Q: The starting design is a 63-residue minibinder against a response regulator from Alphaproteobacteria. How does it sit on its target?

Target: MDGGIAVLLFEDEPLVAMFVRQALEDEGFKVLLATDSREAKEALEEEIDTAAALVTDIRLGTGLSGWELARLAREHRPGLPVVYVSGDSAVDHSAHGVPDSVMIQKPFVAAQLITALATLLNSQINESD

Starting binder: NRKNMTPEERYREKLLILKLYREKAIKEKEDYIKNGSPEIKIIITEIEIEYVENKIKKVEALL

Computed backbone of the complex, before any changes:
Amino acid sequence: MDGGIAVLLFEDEPLVAMFVRQALEDEGFKVLLATDSREAKEALEEEIDTAAALVTDIRLGTGLSGWELARLAREHRPGLPVVYVSGDSAVDHSAHGVPDSVMIQKPFVAAQLITALATLLNSQINESD
Amino acid sequence: NRKNMTPEERYREKLLILKLYREKAIKEKEDYIKNGSPEIKIIITEIEIEYVENKIKKVEALL
């Protein structure tokens, strides 16, 4: 029985991944980190039933992008909160993002990510079955 | 492995990550200025640097 709310974090830049994990852990989240597309797919397979949210960079090296990974996550958990972190434009999010997801454009502050997650998680709690 | 780390080793690792991330953010700010990027990108990076500097101070106080 893990303590914090579990968040999947897909980020291929190691320093950014470690910093973001620390920032989320400081807020009480349990972070399940994947640093490339292969690890991300494995993490989805292992943790999707219990994860409370997905935070993903769009570009994860070779293989599936964050766009495809989020769609895979939503096939298993249709309402899963999704936050994209990207250097790409908002137009790409409108075209490719899963419904009711949030995109945070780089550069960003950690508070933006934490606020986006909190908002999406609160929306899940307030929805009727 | 993180499971085998003492509390002091964990704080030192956290401090290292924060200091490296601060250096990265400062470099990004310099690049935004050099490239003539919109001022909002510079401001956001400055806020991020301040956040990281405050975290560094807090971790240093625990060591």

A: Two binder helices cover a largely hydrophobic patch. The first lies against target Leu15, Val16, Met18, Phe19 and Gln22. The second shares target Phe19 and follows the stretch from Pro107 to Ala110. Structures and effects on binding are all computed, not measured. Each candidate is compared with the reference, the best design so far.

Q: Binder Tyr21, in the first helix, rests against target Val16 and Phe19. What does Y21L do?

A: It ranks worse. No reliable pose emerges, but leucine probably cannot cover the surface that the aromatic ring does.

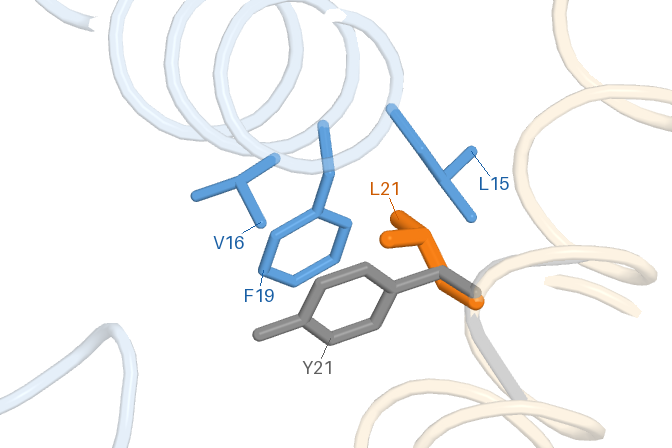
Y21L near target Leu15, Val16 and Phe19, with the old side chain gray, the new one orange and target residues blue. Here and below, any dashes link polar atoms that lie close in one sampled model; the discussion ignores those that don't recur across predictions.

Q: In the second helix, binder Lys41 touches target Pro107. How does K41R fare?

A: Predicted affinity is about the same. Arginine also meets the proline, so one long, positive side chain seems to serve much like another.

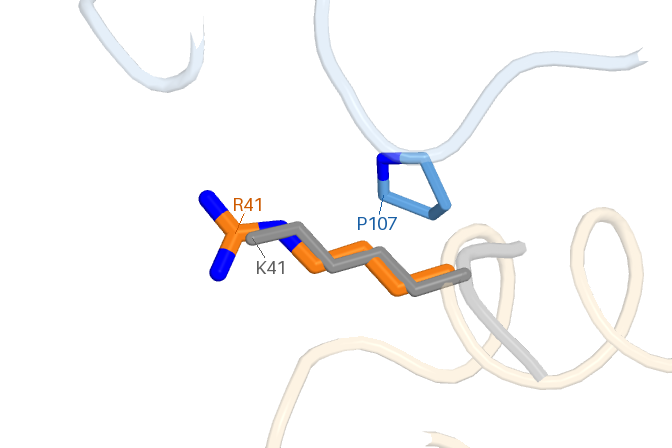
K41R beside target Pro107.

Q: What about Y21M, replacing the ring on target Val16 and Phe19 with methionine?

A: The calculation disfavors it. The binder's placement is uncertain, though a flexible chain is plausibly a poor substitute for a broad, rigid ring.

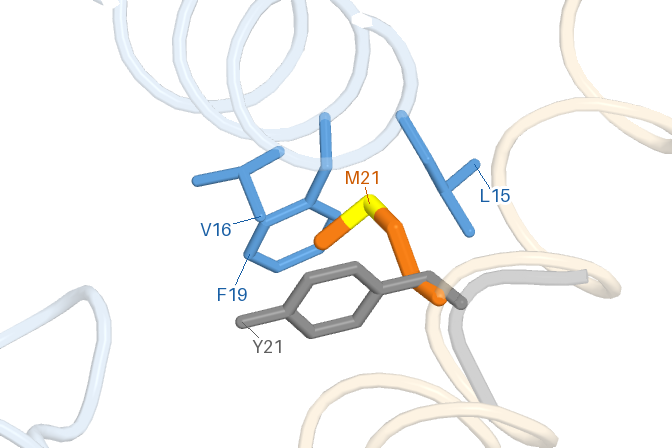
Y21M laid onto the reference pose, with target Leu15, Val16 and Phe19.

Q: Binder Lys14, in the first helix, touches target Gln22 and forms a salt bridge with Asp26. What follows from K14N?

A: It is predicted to weaken binding. There is no dependable pose to inspect, but a short, neutral asparagine cannot supply that salt bridge.

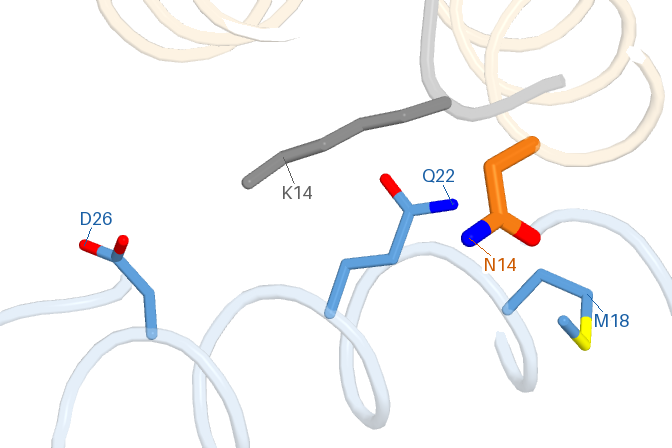
K14N with target Met18, Gln22 and Asp26.

Q: And Y51R, where the second helix sets a tyrosine against target Phe19 and Ala110?

A: This candidate ranks worse. Its contacts are unresolved; the likely cost is trading aromatic packing for a charge beside nonpolar residues.

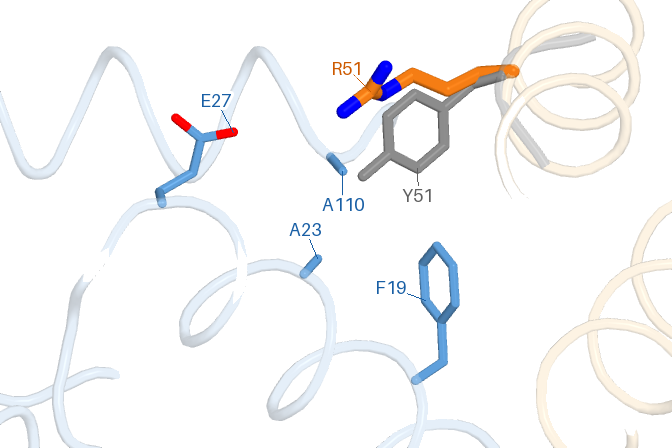
Y51R laid onto the reference pose, with target Phe19, Ala23, Glu27 and Ala110.

Q: K41F puts phenylalanine in place of the binder lysine on target Pro107. What happens?

A: Predicted affinity is far higher, and this becomes the reference. Phe41 still contacts the proline, and binder Glu48 now meets target Val109. Aromatic faces pack well against proline rings, which may explain why phenylalanine helps where arginine makes little difference.

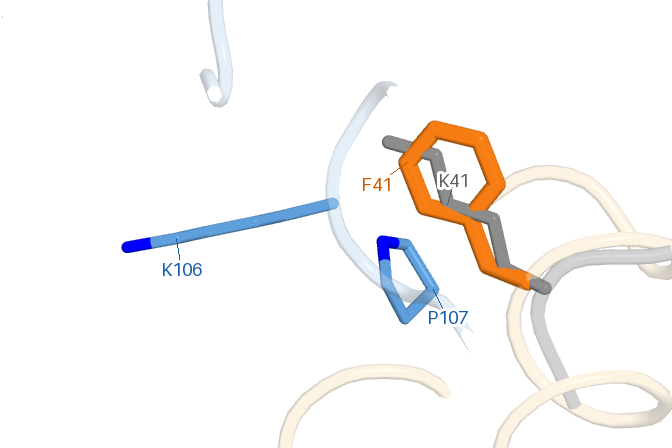
K41F beside target Lys106 and Pro107.

Q: Binder Arg2, in a loop, sits near the like charge of target Arg21 and, in this reference, pairs with target Glu25. How does R2M compare?

A: It is disfavored. Methionine makes no lasting target contact, suggesting that the salt bridge is worth more than relief from the repulsion.

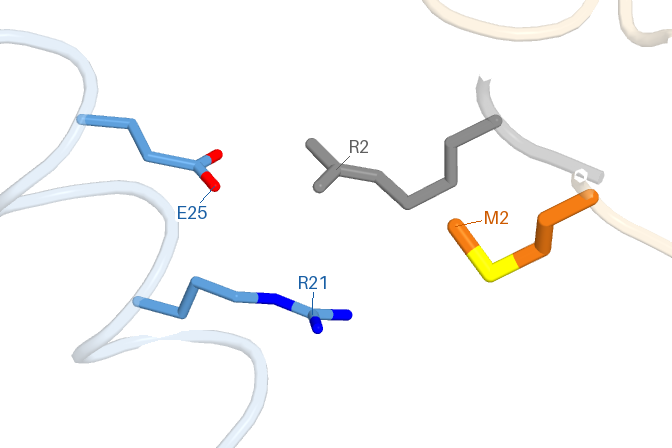
R2M with target Arg21 and Glu25.

Q: Binder Ile47, in the second helix, leans on target Val109. Does I47L matter?

A: The ranking hardly moves, so isoleucine stays. Leucine only grazes the valine, which implies that close packing here is not critical.

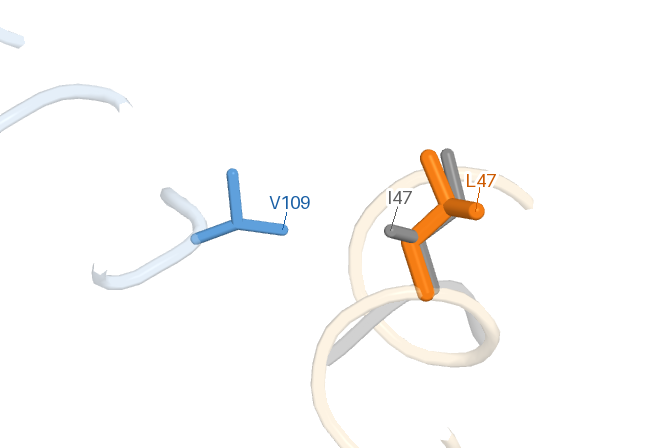
I47L beside target Val109.

Q: What does Y21I do at the tyrosine covering target Val16 and Phe19?

A: It ranks far worse, with no trustworthy pose. Leucine, methionine and isoleucine all fall short, so hydrophobicity alone seems insufficient. Tyrosine's ring is the likely asset, although these candidates do not separate it from the hydroxyl.

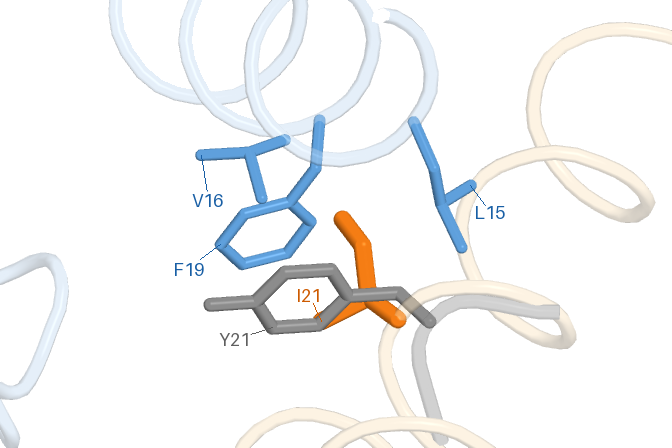
Y21I laid onto the reference pose, with target Leu15, Val16 and Phe19.

Q: Binder Lys55, in the second helix, forms a salt bridge with target Asp26. What about K55E?

A: Predicted affinity is much lower. The pose is uncertain, but reversing the charge presumably turns attraction to the aspartate into repulsion.

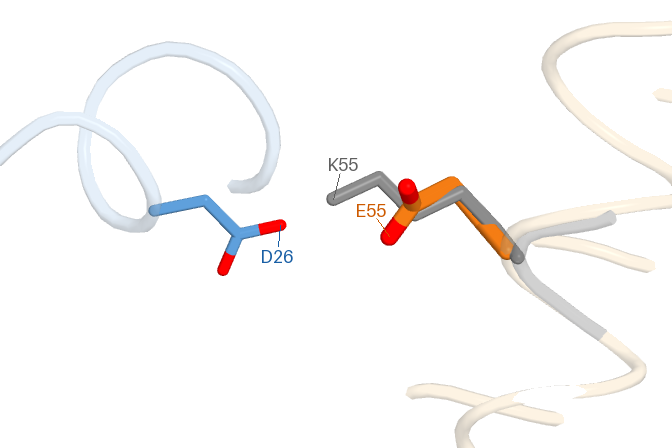
K55E laid onto the reference pose, with target Asp26.

Q: In the same helix, binder Glu48 lies against target Val109. How is E48L judged?

A: It is predicted to weaken binding greatly. No clear pose shows why. Leucine might seem a natural partner for valine, so the result hints that glutamate's polar end matters.

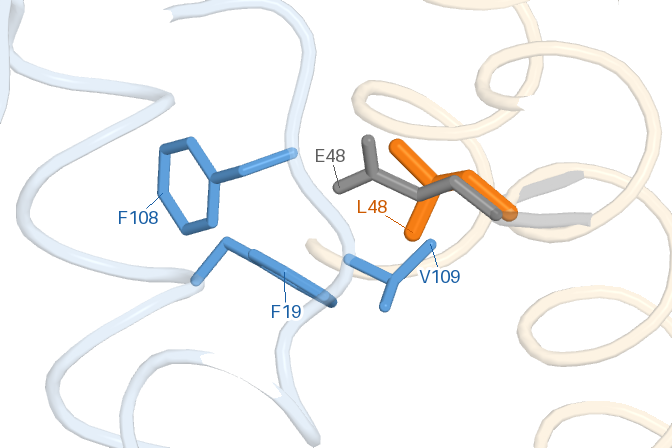
E48L laid onto the reference pose, with target Phe19, Phe108 and Val109.

Q: Binder Lys3 is a loop residue with no stable target contact. What comes of K3E?

A: It ranks better and joins K41F in the reference. Glu3 has no regular partner on the target either, so contacts do not explain the gain. Reducing the positive charge near target Arg21 is one possibility.

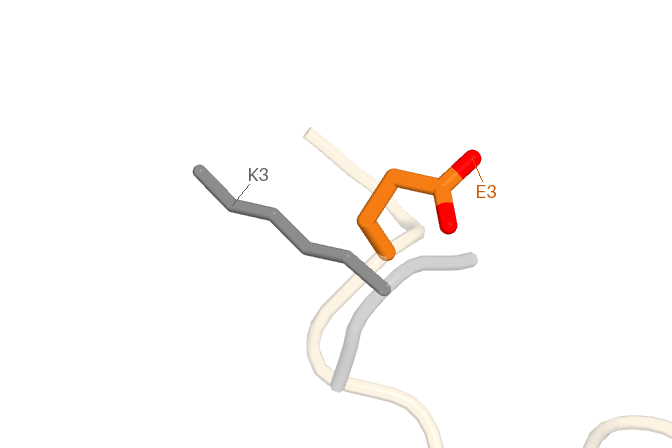
K3E, with no target residue near enough to draw.

Q: Binder Ala25, in the first helix, also lacks a steady contact. And A25L?

A: The calculation favors it, and it is carried forward too. Leu25 stays off the target, while binder Glu48 loses a contact with target Phe19. Neither observation explains the gain; leucine might improve packing within the binder.

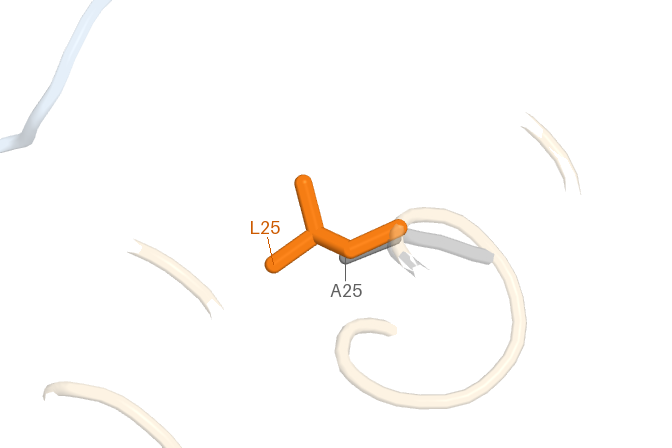
A25L, with no target residue in drawing range.

Q: What about N35E, farther along that helix, where the asparagine makes no consistent target contact?

A: Predicted binding is essentially unchanged, and the reference stands. Glutamate likewise finds no partner, probably leaving its charge with little to act on.

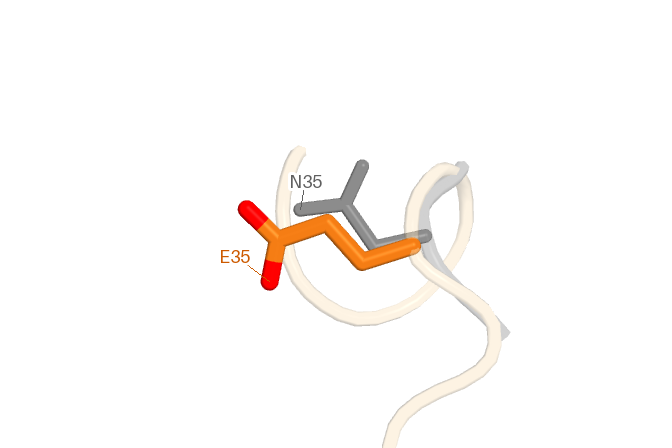
N35E, with no target residue close enough to show.

Q: Binder Glu48 now touches target Val109 and hydrogen-bonds to the backbone of Ala110. What does E48I give?

A: A far lower predicted affinity. The pose is unsettled, but an isoleucine side chain cannot form that hydrogen bond, a limitation it shares with leucine.

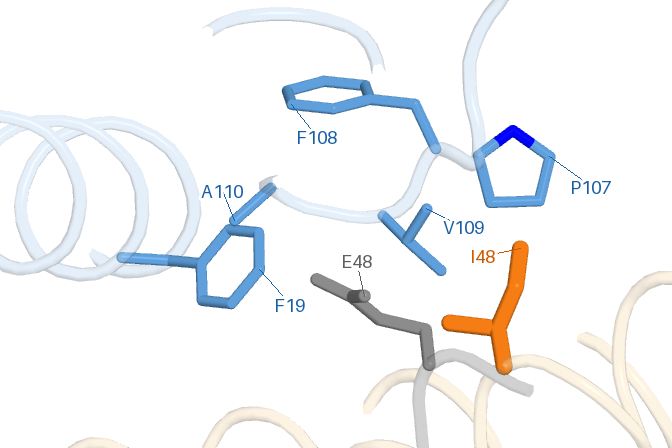
E48I with target Phe19 and Pro107 through Ala110.

Q: Binder Lys58, in the second helix, has no persistent target contact. How does K58E rank?

A: About level with the reference, so it is not kept. Glu58 does not engage the target either. Unlike binder Lys55, this lysine has no salt bridge across the interface to lose, which probably accounts for the tolerance.

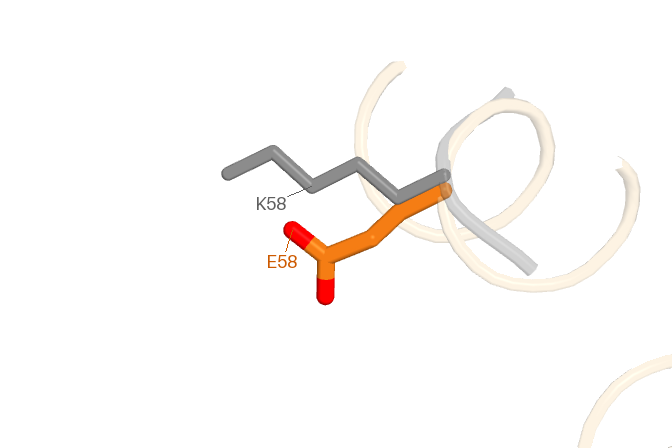
K58E, with no target residue near enough to draw.

Q: And E39I, at another second-helix residue without a steady partner on the target?

A: The calculation shows no real preference, and glutamate stays. Isoleucine also remains out of contact, so its hydrophobic surface apparently goes unused.

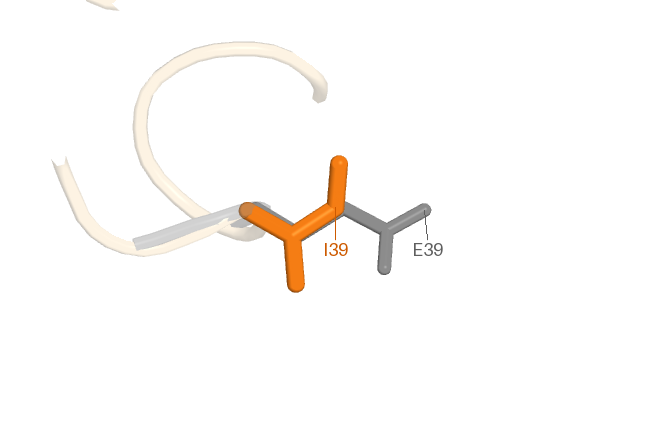
E39I, with no target residue in drawing range.

Q: E48Q changes the binder glutamate that meets target Val109 and the Ala110 backbone into its amide. What is the effect?

A: It is strongly disfavored. Gln48 lies against target Phe108 and Val109, and hydrogen-bonds to the backbone of Phe108 instead of Ala110. Together with the leucine and isoleucine results, this suggests that the site wants the carboxylate itself, a strong acceptor for a backbone NH.

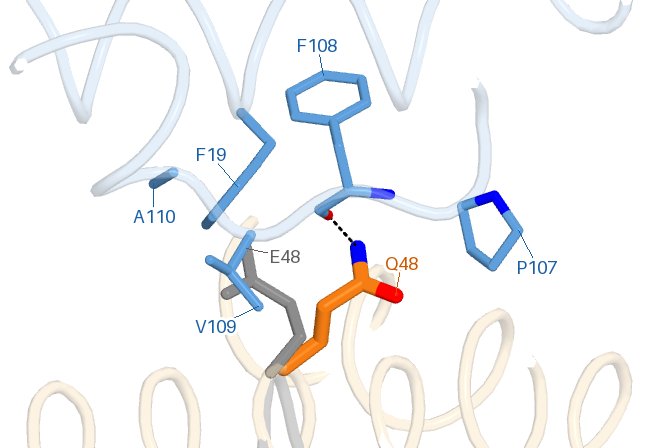
E48Q with target Phe19 and Pro107 through Ala110.

Q: How does K14N fare in the present reference, where the lysine still touches target Gln22 and pairs with Asp26?

A: Again it ranks worse. Asn14 keeps the contact with target Gln22 but lacks the salt bridge, and binder Ile17 loses its own contact with Gln22. The missing charge pair is the likeliest cause in both backgrounds.

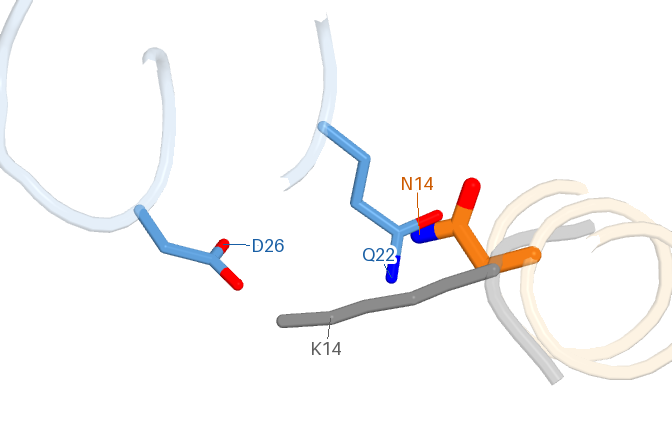
K14N with target Gln22 and Asp26.

Q: Which design ranks best overall?

A: The one carrying K3E, A25L and K41F. It ranks far better than the start, and its interface is predicted with confidence.

Final binder: NRENMTPEERYREKLLILKLYREKLIKEKEDYIKNGSPEIFIIITEIEIEYVENKIKKVEALL

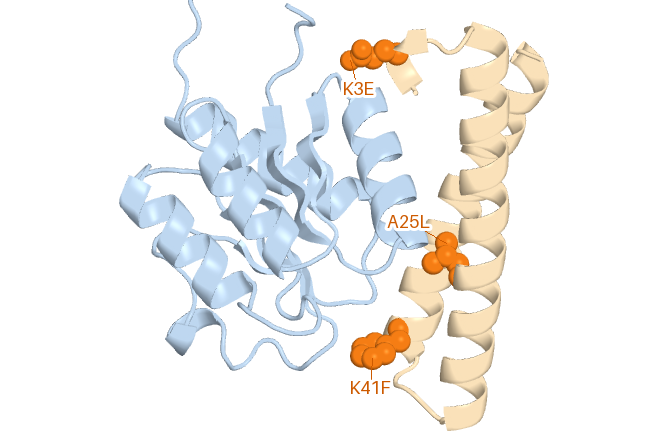
The final complex, with the target pale blue, the binder pale orange and the side chains from K3E, A25L and K41F as orange spheres.

Q: What does this target want from a binder?

A: The predictions favor aromatic side chains on its hydrophobic patch: binder Tyr21 against target Leu15, Val16 and Phe19, binder Tyr51 against target Phe19 and Ala110, and binder Phe41 on target Pro107. Around these, they favor specific polar partners: binder Glu48 for the backbone of target Ala110, binder Lys14 and Lys55 for target Asp26, and binder Arg2 for target Glu25. Away from the interface, binder Glu3 and Leu25 are favored for less certain reasons, while the substitutions at binder positions 35, 39, 47 and 58 make little difference.

The calculations argue against replacing those tyrosines with aliphatic or charged residues, and against removing or reversing the charges in those salt bridges. They also disfavor giving up the carboxylate at binder position 48, even for a side chain as similar as glutamine.